Designing an antibody against a phage tail assembly protein

The target is a phage tail assembly protein: MANEVSGAAGATSTSRVFELERPFEYRGARYHSLTAREPKVRDLREFLKNVDRDSIAAMEKVLSNLTEVDEKIIAEMSIPDFAVMKKWFEGFLKPMISDSED

The starting antibody Fv, numbered sequentially along each chain: VH: EVQLVQSGAEVKKPGSSVKVSCKASGGMFSLIILSWVRQAPGQGLEWMGVIVYLKDTTNYAQKFQGRVTITADESTSTAYMELSSLRSEDTAVYYCARRLFLSPDRAINYWGQGTLVTVSS VL: NFMLTQPHSVSESPGKTVTISCTRSSGSIGRRYIQWYQQRPGSAPTTVIYEDNKRPSGVPDRFSGSIDSSSNSASLTISGLKTEDEADYYCQSSGRKRHALVFGGGTKLTVL

The two are predicted to dock like this:
């Protein structure tokens, strides 16, 4: 929805800042938030290619690409914080479902 | 890798309800598009309805409208079909069947093993 | 809505070829993809053809699907028939309502 510059006041943005409920450390760096760009069709296609084989790994990879944070770091997120980002990403998959009416 | 495992056979009296479960393992449950299909003894496949979990929508065949309810619970990765006001004509094997995510025209790619529901007095 | 009509039964000898038809009652057969399912006695159906003419992994290439616009029908062709091919076969298309499915009446294949 919004990045750190524009997200606070409801201005439109293609990035979103995720404040972590459970900040964590990885190799000496502490992570309090992650900033993700909005997915493009390429990101959704890559995710869908792999999701049936290993859904957790597919989600870690797409979030890694959107946040520009290594998959190993994504893997250290708390489950509740991961679930928030997962639900956000699912919102972009919803329009890809055909709703043909007869 | 994706599997659909259904609850066991049931014997029901006319006028009662039955609720059949379908546990999905593998894949991502939130992407599930899952139909219920039944087959009476010696008869063909009959579509009952579908749930599109990500859109929180259901659609039922006109024949079953008002008697069937399809639900899903992501926390247990389980879908349900409840059929009320049972009659002897509802005796059938009930299947859950998962369709590929992207297209309504895509094949059912996973079938549950089926659940026999027998309605008799 | 529309119906998909299949012959009730077909039979053919091992090693021969059989074709099972699936005729759409209204609207063009080519408007939506056709799937074919095999069901052996006592078992759940399995997909043998999807998207008109594609085979899932593990389905032998002696199974093929086709569309004939002039007769408004789809066909499942099984060549080199084996006794294990004896089963019921259903065609399926998408219905008019969102995500609805329409099944043909089914064809019992006997291999004798």
């Amino acid at each position: 929805m919004a990045n750190e510059v524009s997200g606070a006041a409801g201005a439109t943005s293609t990035s979103r800042v995720f404040e972590l409920e459970r900040p964590f450390e990885y190799r000496g760096a502490r992570y309090h938030s992650l900033t993700a760009r909005e997915p493009k069709v390429r990101d959704l296609r890559e995710f869908l290619k792999n999701v049936d084989r290993d859904s957790i790994a597919a989600m870690e990879k797409v979030l890694s690409n959107l946040t520009e944070v290594d998959e190993k770091i994504i893997a250290e997120m708390s489950i509740p914080d991961f679930a928030v980002m997962k639900k956000w990403f699912e919102g972009f998959l919803k329009p890809m479902i055909s709703d043909s009416e007869d | 890798e994706v599997q659909l495992v259904q609850s066991g056979a049931e014997v029901k009296k006319p006028g009662s309800s039955v609720k059949v479960s379908c546990k999905a393992s593998g894949g991502m449950f939130s992407l599930i598009i899952l139909s219920w299909v039944r087959q009476a003894p010696g008869q063909g496949l009959e579509w009952m309805g579908v749930i599109v979990y990500l859109k929180d929508t259901t659609n039922y065949a006109q024949k079953f409208q008002g008697r069937v309810t399809i639900t899903a619970d992501e926390s247990t990765s389980t879908a349900y079909m409840e059929l009320s006001s049972l009659r002897s004509e509802d005796t059938a094997v009930y299947y859950c069947a998962r369709r590929l995510f992207l297209s309504p025209d895509r094949a059912i790619n996973y079938w549950g093993q089926g659940t026999l529901v027998t309605v008799s007095s | 809505n529309f119906m998909l009509t299949q012959p009730h039964s077909v039979s053919e000898s091992p090693g021969k070829t059989v074709t099972i038809s699936c005729t759409r009652s209204s609207g063009s057969i080519g408007r939506r993809y056709i799937q074919w399912y095999q069901q052996r006695p006592g078992s759940a159906p399995t997909t043998v053809i999807y998207e008109d003419n594609k085979r899932p992994s593990g389905v032998p290439d002696r199974f093929s699907g086709s569309i004939d616009s002039s007769s408004n029908s789809a066909s499942l062709t099984i060549s080199g028939l084996k006794t294990e091919d004896e089963a019921d076969y259903y065609c399926q298309s998408s219905g008019r309502k969102r995500h609805a499915l329409v099944f043909g009446g089914g064809t019992k294949l006997t291999v004798l």

All structures and binding outcomes here are computational predictions, and none has been measured.

Round 1. Heavy-chain Met28, in CDR-H1, nestles among target Phe47, Val51, Met59, Lys86 and Glu90. What does swapping Met28 to Ile do to predicted affinity?

Result: It lowers it sharply. No reliable binding pose emerges, so the new contacts are unknown. Branched isoleucine probably cannot follow methionine's long, flexible path between the target helices.

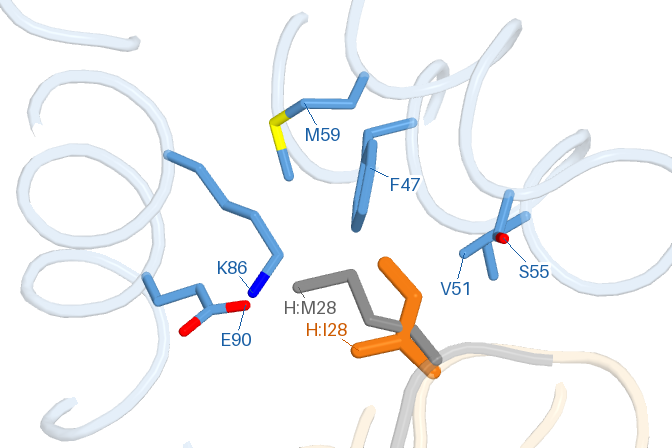
Heavy-chain Met28 (gray) to Ile (orange), with target residues in blue, including Phe47, Val51 and Met59. Throughout, dashed lines are the polar contacts of just the one model drawn; the discussion ignores those that don't recur across predictions.

Round 2. Light-chain Arg98, in CDR-L3, rests against target Asp99. Can Arg98 to Pro be regarded as beneficial?

Result: No, it is predicted to be inconsequential. Proline only grazes Asp99, suggesting that this contact contributes little.

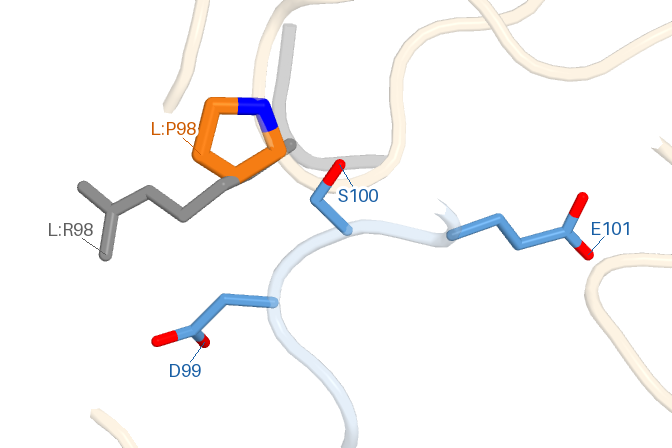
Light-chain Arg98 to Pro, with target Asp99, Ser100 and Glu101.

Round 3. Heavy-chain Leu31, in CDR-H1, touches target Val51. Is Leu31 to Phe harmful or helpful?

Result: Very harmful, by prediction. The complex cannot be modelled with confidence, perhaps because the ring is too bulky to fit against the helix.

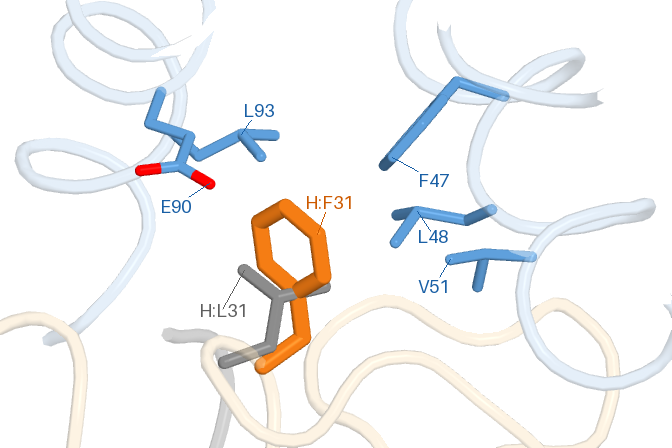
Heavy-chain Leu31 to Phe, with target Phe47, Val51 and Leu93.

Round 4. Heavy-chain Pro104, in CDR-H3, touches target Ser98. Light-chain Arg98 meets target Asp99, and light-chain His99 hydrogen-bonds to the Ser98 backbone. What do Pro104 to Glu, Arg98 to Pro and His99 to Phe together do to predicted affinity?

Result: They leave it about unchanged and are dropped. Glutamate finds no lasting partner, and proline skims Asp99. Phenylalanine lies against target Ile97 and Asp99, its backbone hydrogen-bonding to the latter, while heavy-chain Lys55 loses its Asp99 salt bridge. Gains and losses may cancel.

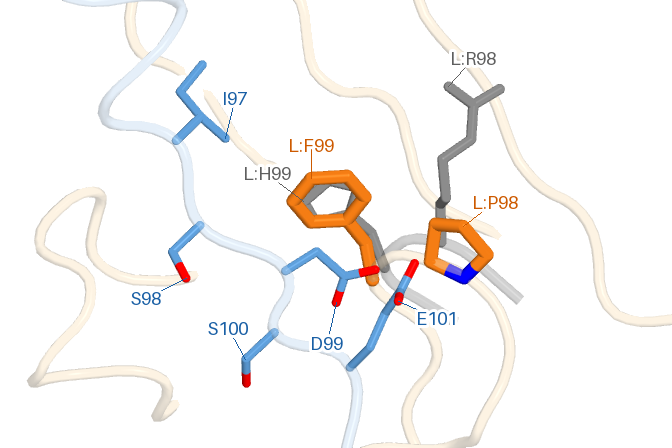
Light-chain His99 to Phe and Arg98 to Pro, with target Ile97 through Glu101.

Round 5. Heavy-chain Phe101, in CDR-H3, spans target Leu48, Leu93 and Ile97. Can Phe101 to Leu be considered beneficial?

Result: No, it is predicted to be detrimental. Leucine retains only Ile97 and seems too small to cover this hydrophobic patch. New contacts elsewhere, including heavy-chain Leu31 with target Phe47, do not compensate.

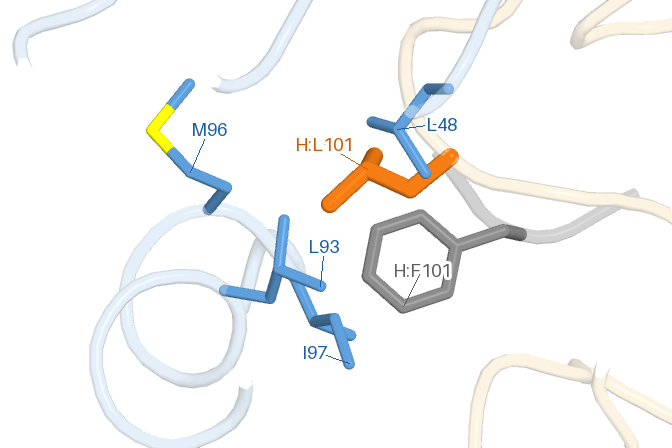
Heavy-chain Phe101 to Leu, with target Leu48, Leu93 and Ile97.

Round 6. Heavy-chain Leu100, in CDR-H3, has no consistent contact with the target. Is Leu100 to Arg harmful or helpful?

Result: Helpful, by prediction, and this becomes the best design so far. Arginine has no steady partner either, but heavy-chain Leu102 gains target Met96 and Ile97, while light-chain Arg96 leaves target Asp102. The benefit may be indirect, through a shift in the loop.

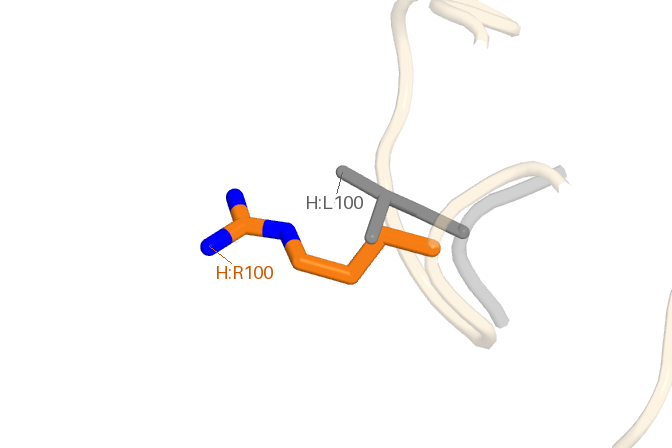
Heavy-chain Leu100 to Arg, with no target residue close enough to draw.

Round 7. Heavy-chain Pro104 now lacks a regular target partner. What does Pro104 to Arg do to predicted affinity?

Result: It leaves it about unchanged and is not kept. Arginine also fails to engage the target, which probably explains the indifference.

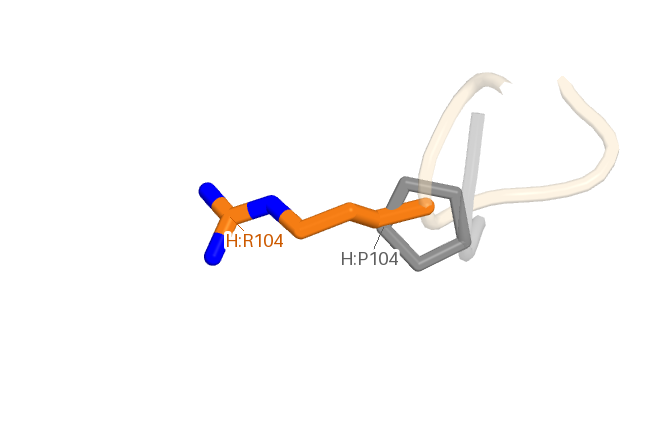
Heavy-chain Pro104 to Arg, with no target residue near enough to show.

Round 8. Heavy-chain Met28 retains its original contacts, heavy-chain Leu102 touches target Leu48, Met96 and Ile97, and light-chain His99 bonds to the target's Ser98 backbone. Can Met28 to Phe, Leu102 to Pro and His99 to Phe together be regarded as beneficial?

Result: No, they are computed to be detrimental. Phe28 trades target Glu90 for Ser55, Pro102 keeps only Met96, and Phe99 exchanges the hydrogen bond for contact with Ile97. Heavy-chain Leu31 loses target Val51, and heavy-chain Lys55 loses its bridge to target Asp99. No single swap can be blamed.

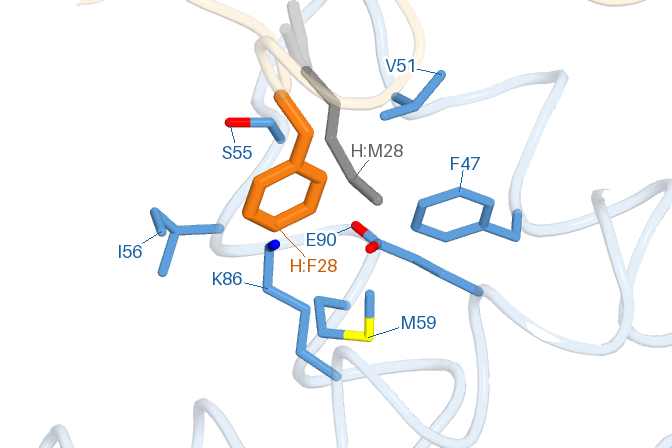
Heavy-chain Met28 to Phe, with target Phe47, Val51, Ser55, Met59 and Glu90.

Round 9. In the best design so far, heavy-chain Met28 still reaches target Phe47, Val51, Met59, Lys86 and Glu90. Is Met28 to Ile harmful or helpful here?

Result: Harmful, by prediction. Isoleucine touches target Phe47, Val51 and Ser55 but misses Met59, Lys86 and Glu90, supporting the idea that methionine's reach matters.

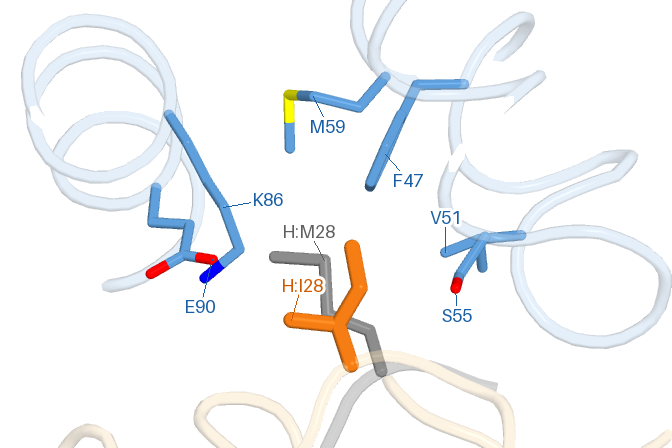
Heavy-chain Met28 to Ile, with target Phe47, Val51, Met59, Lys86 and Glu90.

Round 10. Heavy-chain Phe101 still covers target Leu48, Leu93 and Ile97. What does Phe101 to Pro do to predicted affinity?

Result: It lowers it. Proline, like leucine, keeps only Ile97, and heavy-chain Val52 loses contact with that residue. The larger ring appears necessary to reach both target leucines.

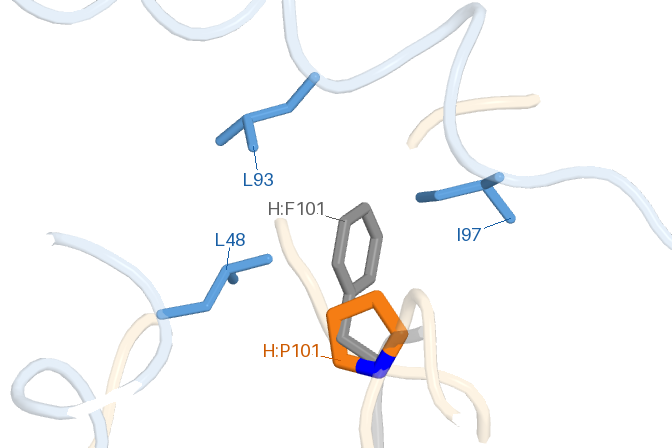
Heavy-chain Phe101 to Pro, with target Leu48, Leu93 and Ile97.

Round 11. Light-chain Arg98 now just brushes target Asp99. Can Arg98 to Pro be considered beneficial here?

Result: No, it is computed to be inconsequential. Proline makes no lasting contact, but there was apparently little to lose.

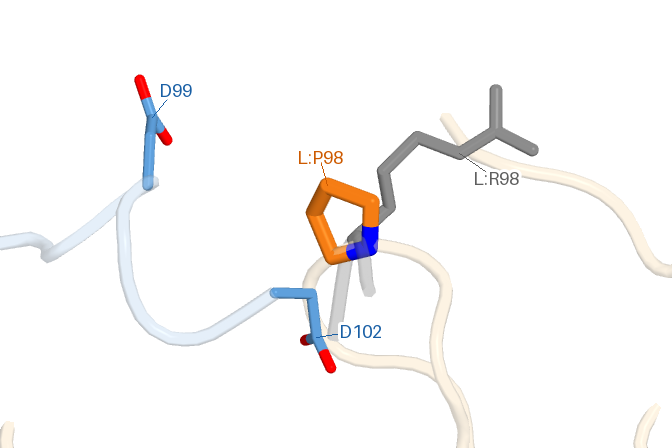
Light-chain Arg98 to Pro, with target Asp99 and Asp102.

Round 12. In heavy-chain CDR-H3, Leu102 touches target Leu48, Met96 and Ile97, Pro104 has no steady partner, and Asn109 grazes target Asp52. Are Leu102 to Pro, Pro104 to Arg and Asn109 to Ala together harmful or helpful?

Result: Helpful, by prediction, and all three join the best design so far. Pro102 keeps Met96, Arg104 meets target Ser98, and Ala109 has no regular contact. Elsewhere in the heavy chain, Arg100 takes over the salt bridge to target Asp52 from Arg98, Arg106 hydrogen-bonds to the target's Ser100 backbone, and Leu54 touches target Glu90. A reshaped loop may be responsible, though no swap can be credited alone.

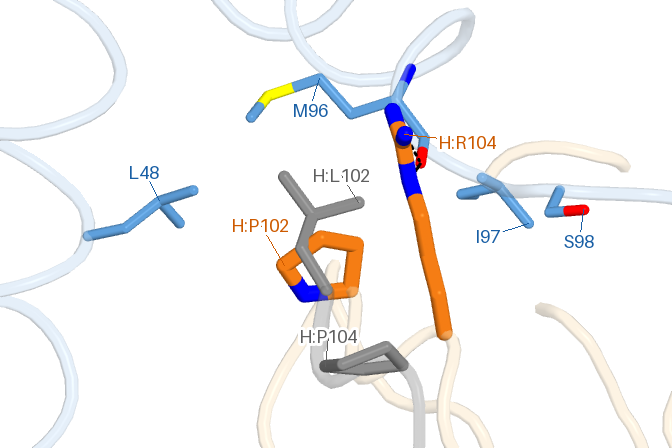
Heavy-chain Leu102 to Pro and Pro104 to Arg, with target Leu48, Met96, Ile97 and Ser98.

Round 13. Heavy-chain Leu31 now sits against target Val51 and Leu93. What does Leu31 to Trp do to predicted affinity?

Result: It lowers it sharply, leaving no trustworthy pose. As with phenylalanine, the likely cause is too little room for an aromatic ring.

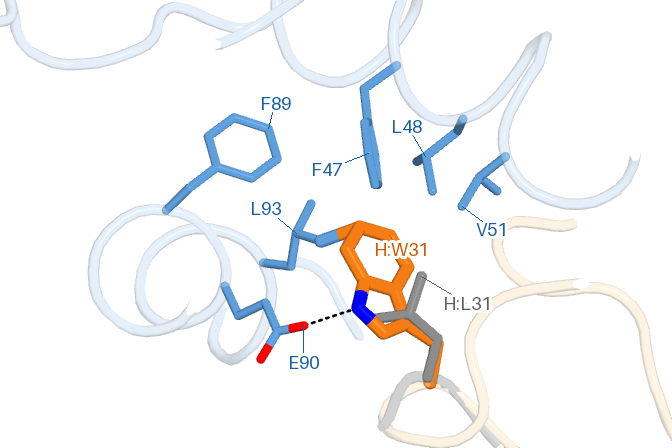
Heavy-chain Leu31 to Trp, with target Phe47, Val51, Phe89 and Leu93.

Round 14. Light-chain Arg98 now lies along target Asp99 and Glu101, forming a salt bridge with Glu101. Can Arg98 to Pro be regarded as beneficial in this setting?

Result: No, it is predicted to be inconsequential, and arginine stays. Proline keeps only Asp99, while light-chain Arg32 picks up Glu101. Heavy-chain Arg106 and light-chain His99 lose their bonds to the target backbone. The contacts do not explain why these losses cost so little.

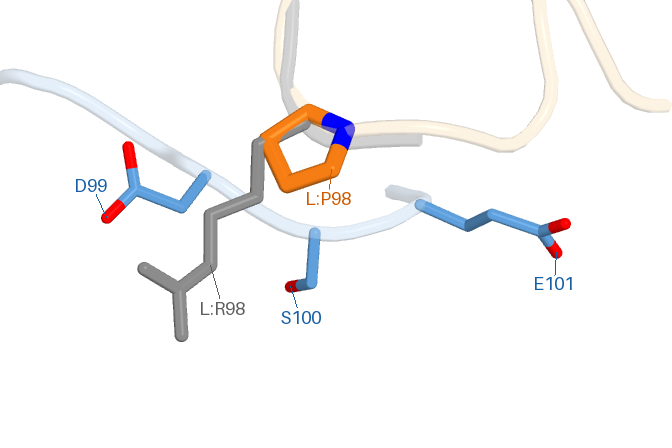
Light-chain Arg98 to Pro, with target Asp99, Ser100 and Glu101.

Round 15. The backbone of heavy-chain Gly27, in CDR-H1, hydrogen-bonds to target Asp52 and Ser55. Heavy-chain Arg106 bonds to the target's Ser100 backbone, and light-chain Arg32, in CDR-L1, forms a salt bridge with target Asp102. Are Gly27 to Ala, Arg106 to Lys and Arg32 to Phe together harmful or helpful?

Result: Harmful, by prediction. Ala27 only skims target Val51, Asp52 and Ser55, Lys106 has no steady partner, and Phe32 touches Asp102 without pairing its charge. Lost polar bonds are the likely cause, but their shares cannot be separated.

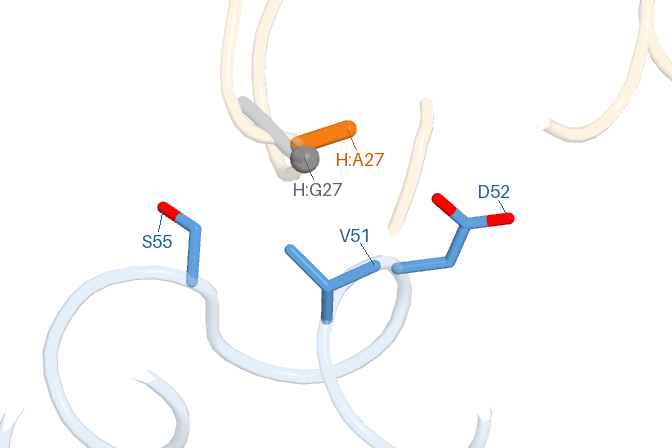
Heavy-chain Gly27 to Ala, with target Val51, Asp52 and Ser55.

Round 16. Light-chain Ile34, in CDR-L1, makes no consistent target contact. What does Ile34 to Val do to predicted affinity?

Result: It leaves it about unchanged and is not kept. Valine makes none either, so this small trim probably leaves the interface undisturbed.

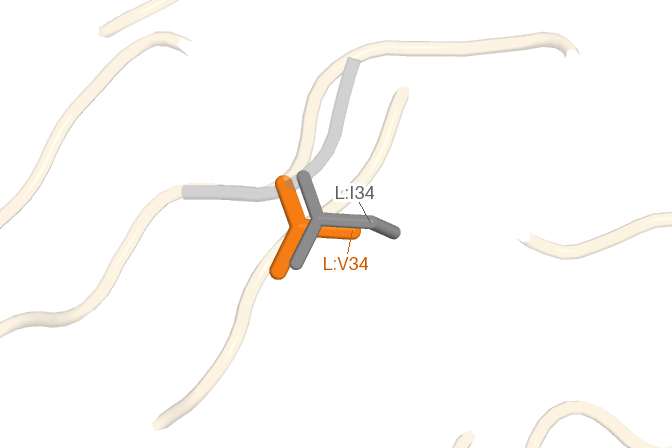
Light-chain Ile34 to Val, with no target residue close enough to draw.

Round 17. Light-chain His99 hydrogen-bonds to target Asp99 and the backbone of target Ser98. Can His99 to Phe alone be considered beneficial?

Result: No, it is predicted to be detrimental. Phenylalanine rests on target Ile97 and Asp99, bonding to Asp99 through its backbone, and light-chain Arg98 gains a salt bridge there. Histidine's side-chain hydrogen bonds seem worth more in this design, although the swap was tolerated within round 4's combination.

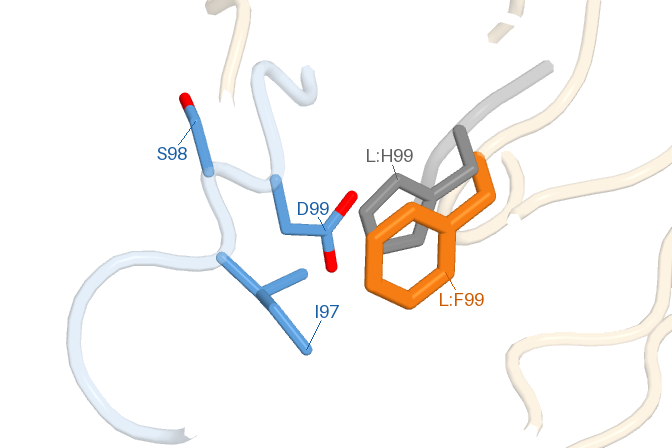
Light-chain His99 to Phe, with target Ile97, Ser98 and Asp99.

Round 18. Light-chain Ser94, in CDR-L3, has no regular target partner. Is Ser94 to Ala harmful or helpful?

Result: Helpful, by prediction, and the swap is kept. Alanine has no partner either, but light-chain Arg32 gains a hydrogen bond to target Ser100, and the light-chain Arg98 backbone gains one to target Glu101. Removing the hydroxyl may let the neighbouring loops settle differently.

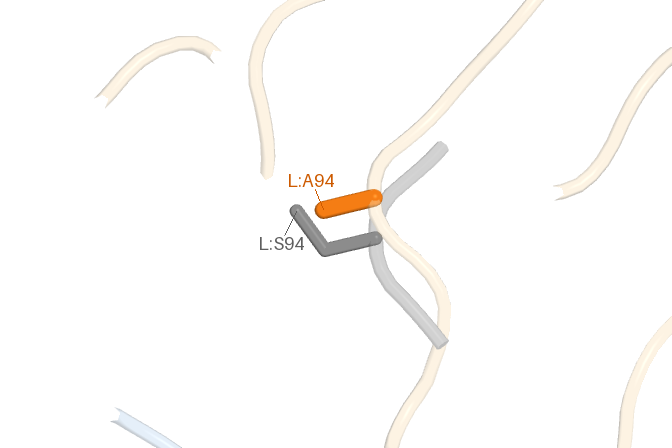
Light-chain Ser94 to Ala, with no target residue near enough to show.

The best design overall carries heavy-chain Leu100 to Arg, Leu102 to Pro, Pro104 to Arg and Asn109 to Ala, plus light-chain Ser94 to Ala. It is predicted to bind far better than the start, with a confidently modelled interface.

Its sequence: VH: EVQLVQSGAEVKKPGSSVKVSCKASGGMFSLIILSWVRQAPGQGLEWMGVIVYLKDTTNYAQKFQGRVTITADESTSTAYMELSSLRSEDTAVYYCARRRFPSRDRAIAYWGQGTLVTVSS VL: NFMLTQPHSVSESPGKTVTISCTRSSGSIGRRYIQWYQQRPGSAPTTVIYEDNKRPSGVPDRFSGSIDSSSNSASLTISGLKTEDEADYYCQSAGRKRHALVFGGGTKLTVL

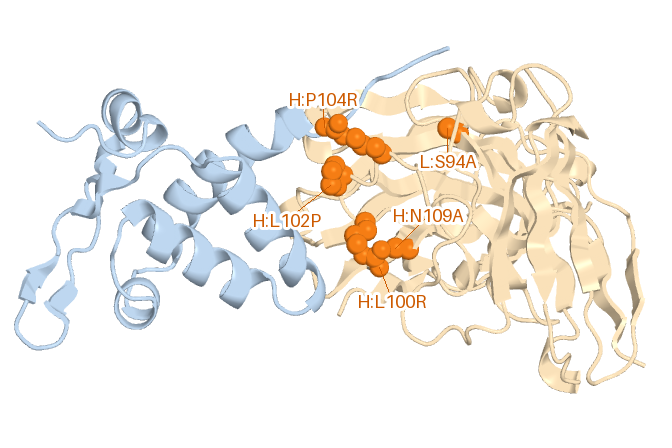
The final complex, with the target pale blue, the binder pale orange and the changed side chains as orange spheres.

Against this target's helices, the predictions favor closely fitted hydrophobic heavy-chain residues: flexible methionine at 28, leucine at 31 and aromatic phenylalanine at 101. Heavy-chain Val52, Leu54 and Lys55 also surround target Ile97, though they were never varied.

Around the target's acidic residues, the favored designs offer positive charge and hydrogen bonds. Heavy-chain Arg100 pairs with target Asp52, while heavy-chain Lys55 and Arg106 and light-chain Arg31, Arg32 and His99 hold the target's tail from Ser98 to Asp102. Not every charge matters, since light-chain position 98 tolerates proline, and loop positions without direct contacts can still bring gains.

The predictions argue against isoleucine at heavy-chain 28, bulky aromatics at heavy-chain 31, smaller residues at heavy-chain 101, phenylalanine at light-chain 99, and stripping several polar contacts at once.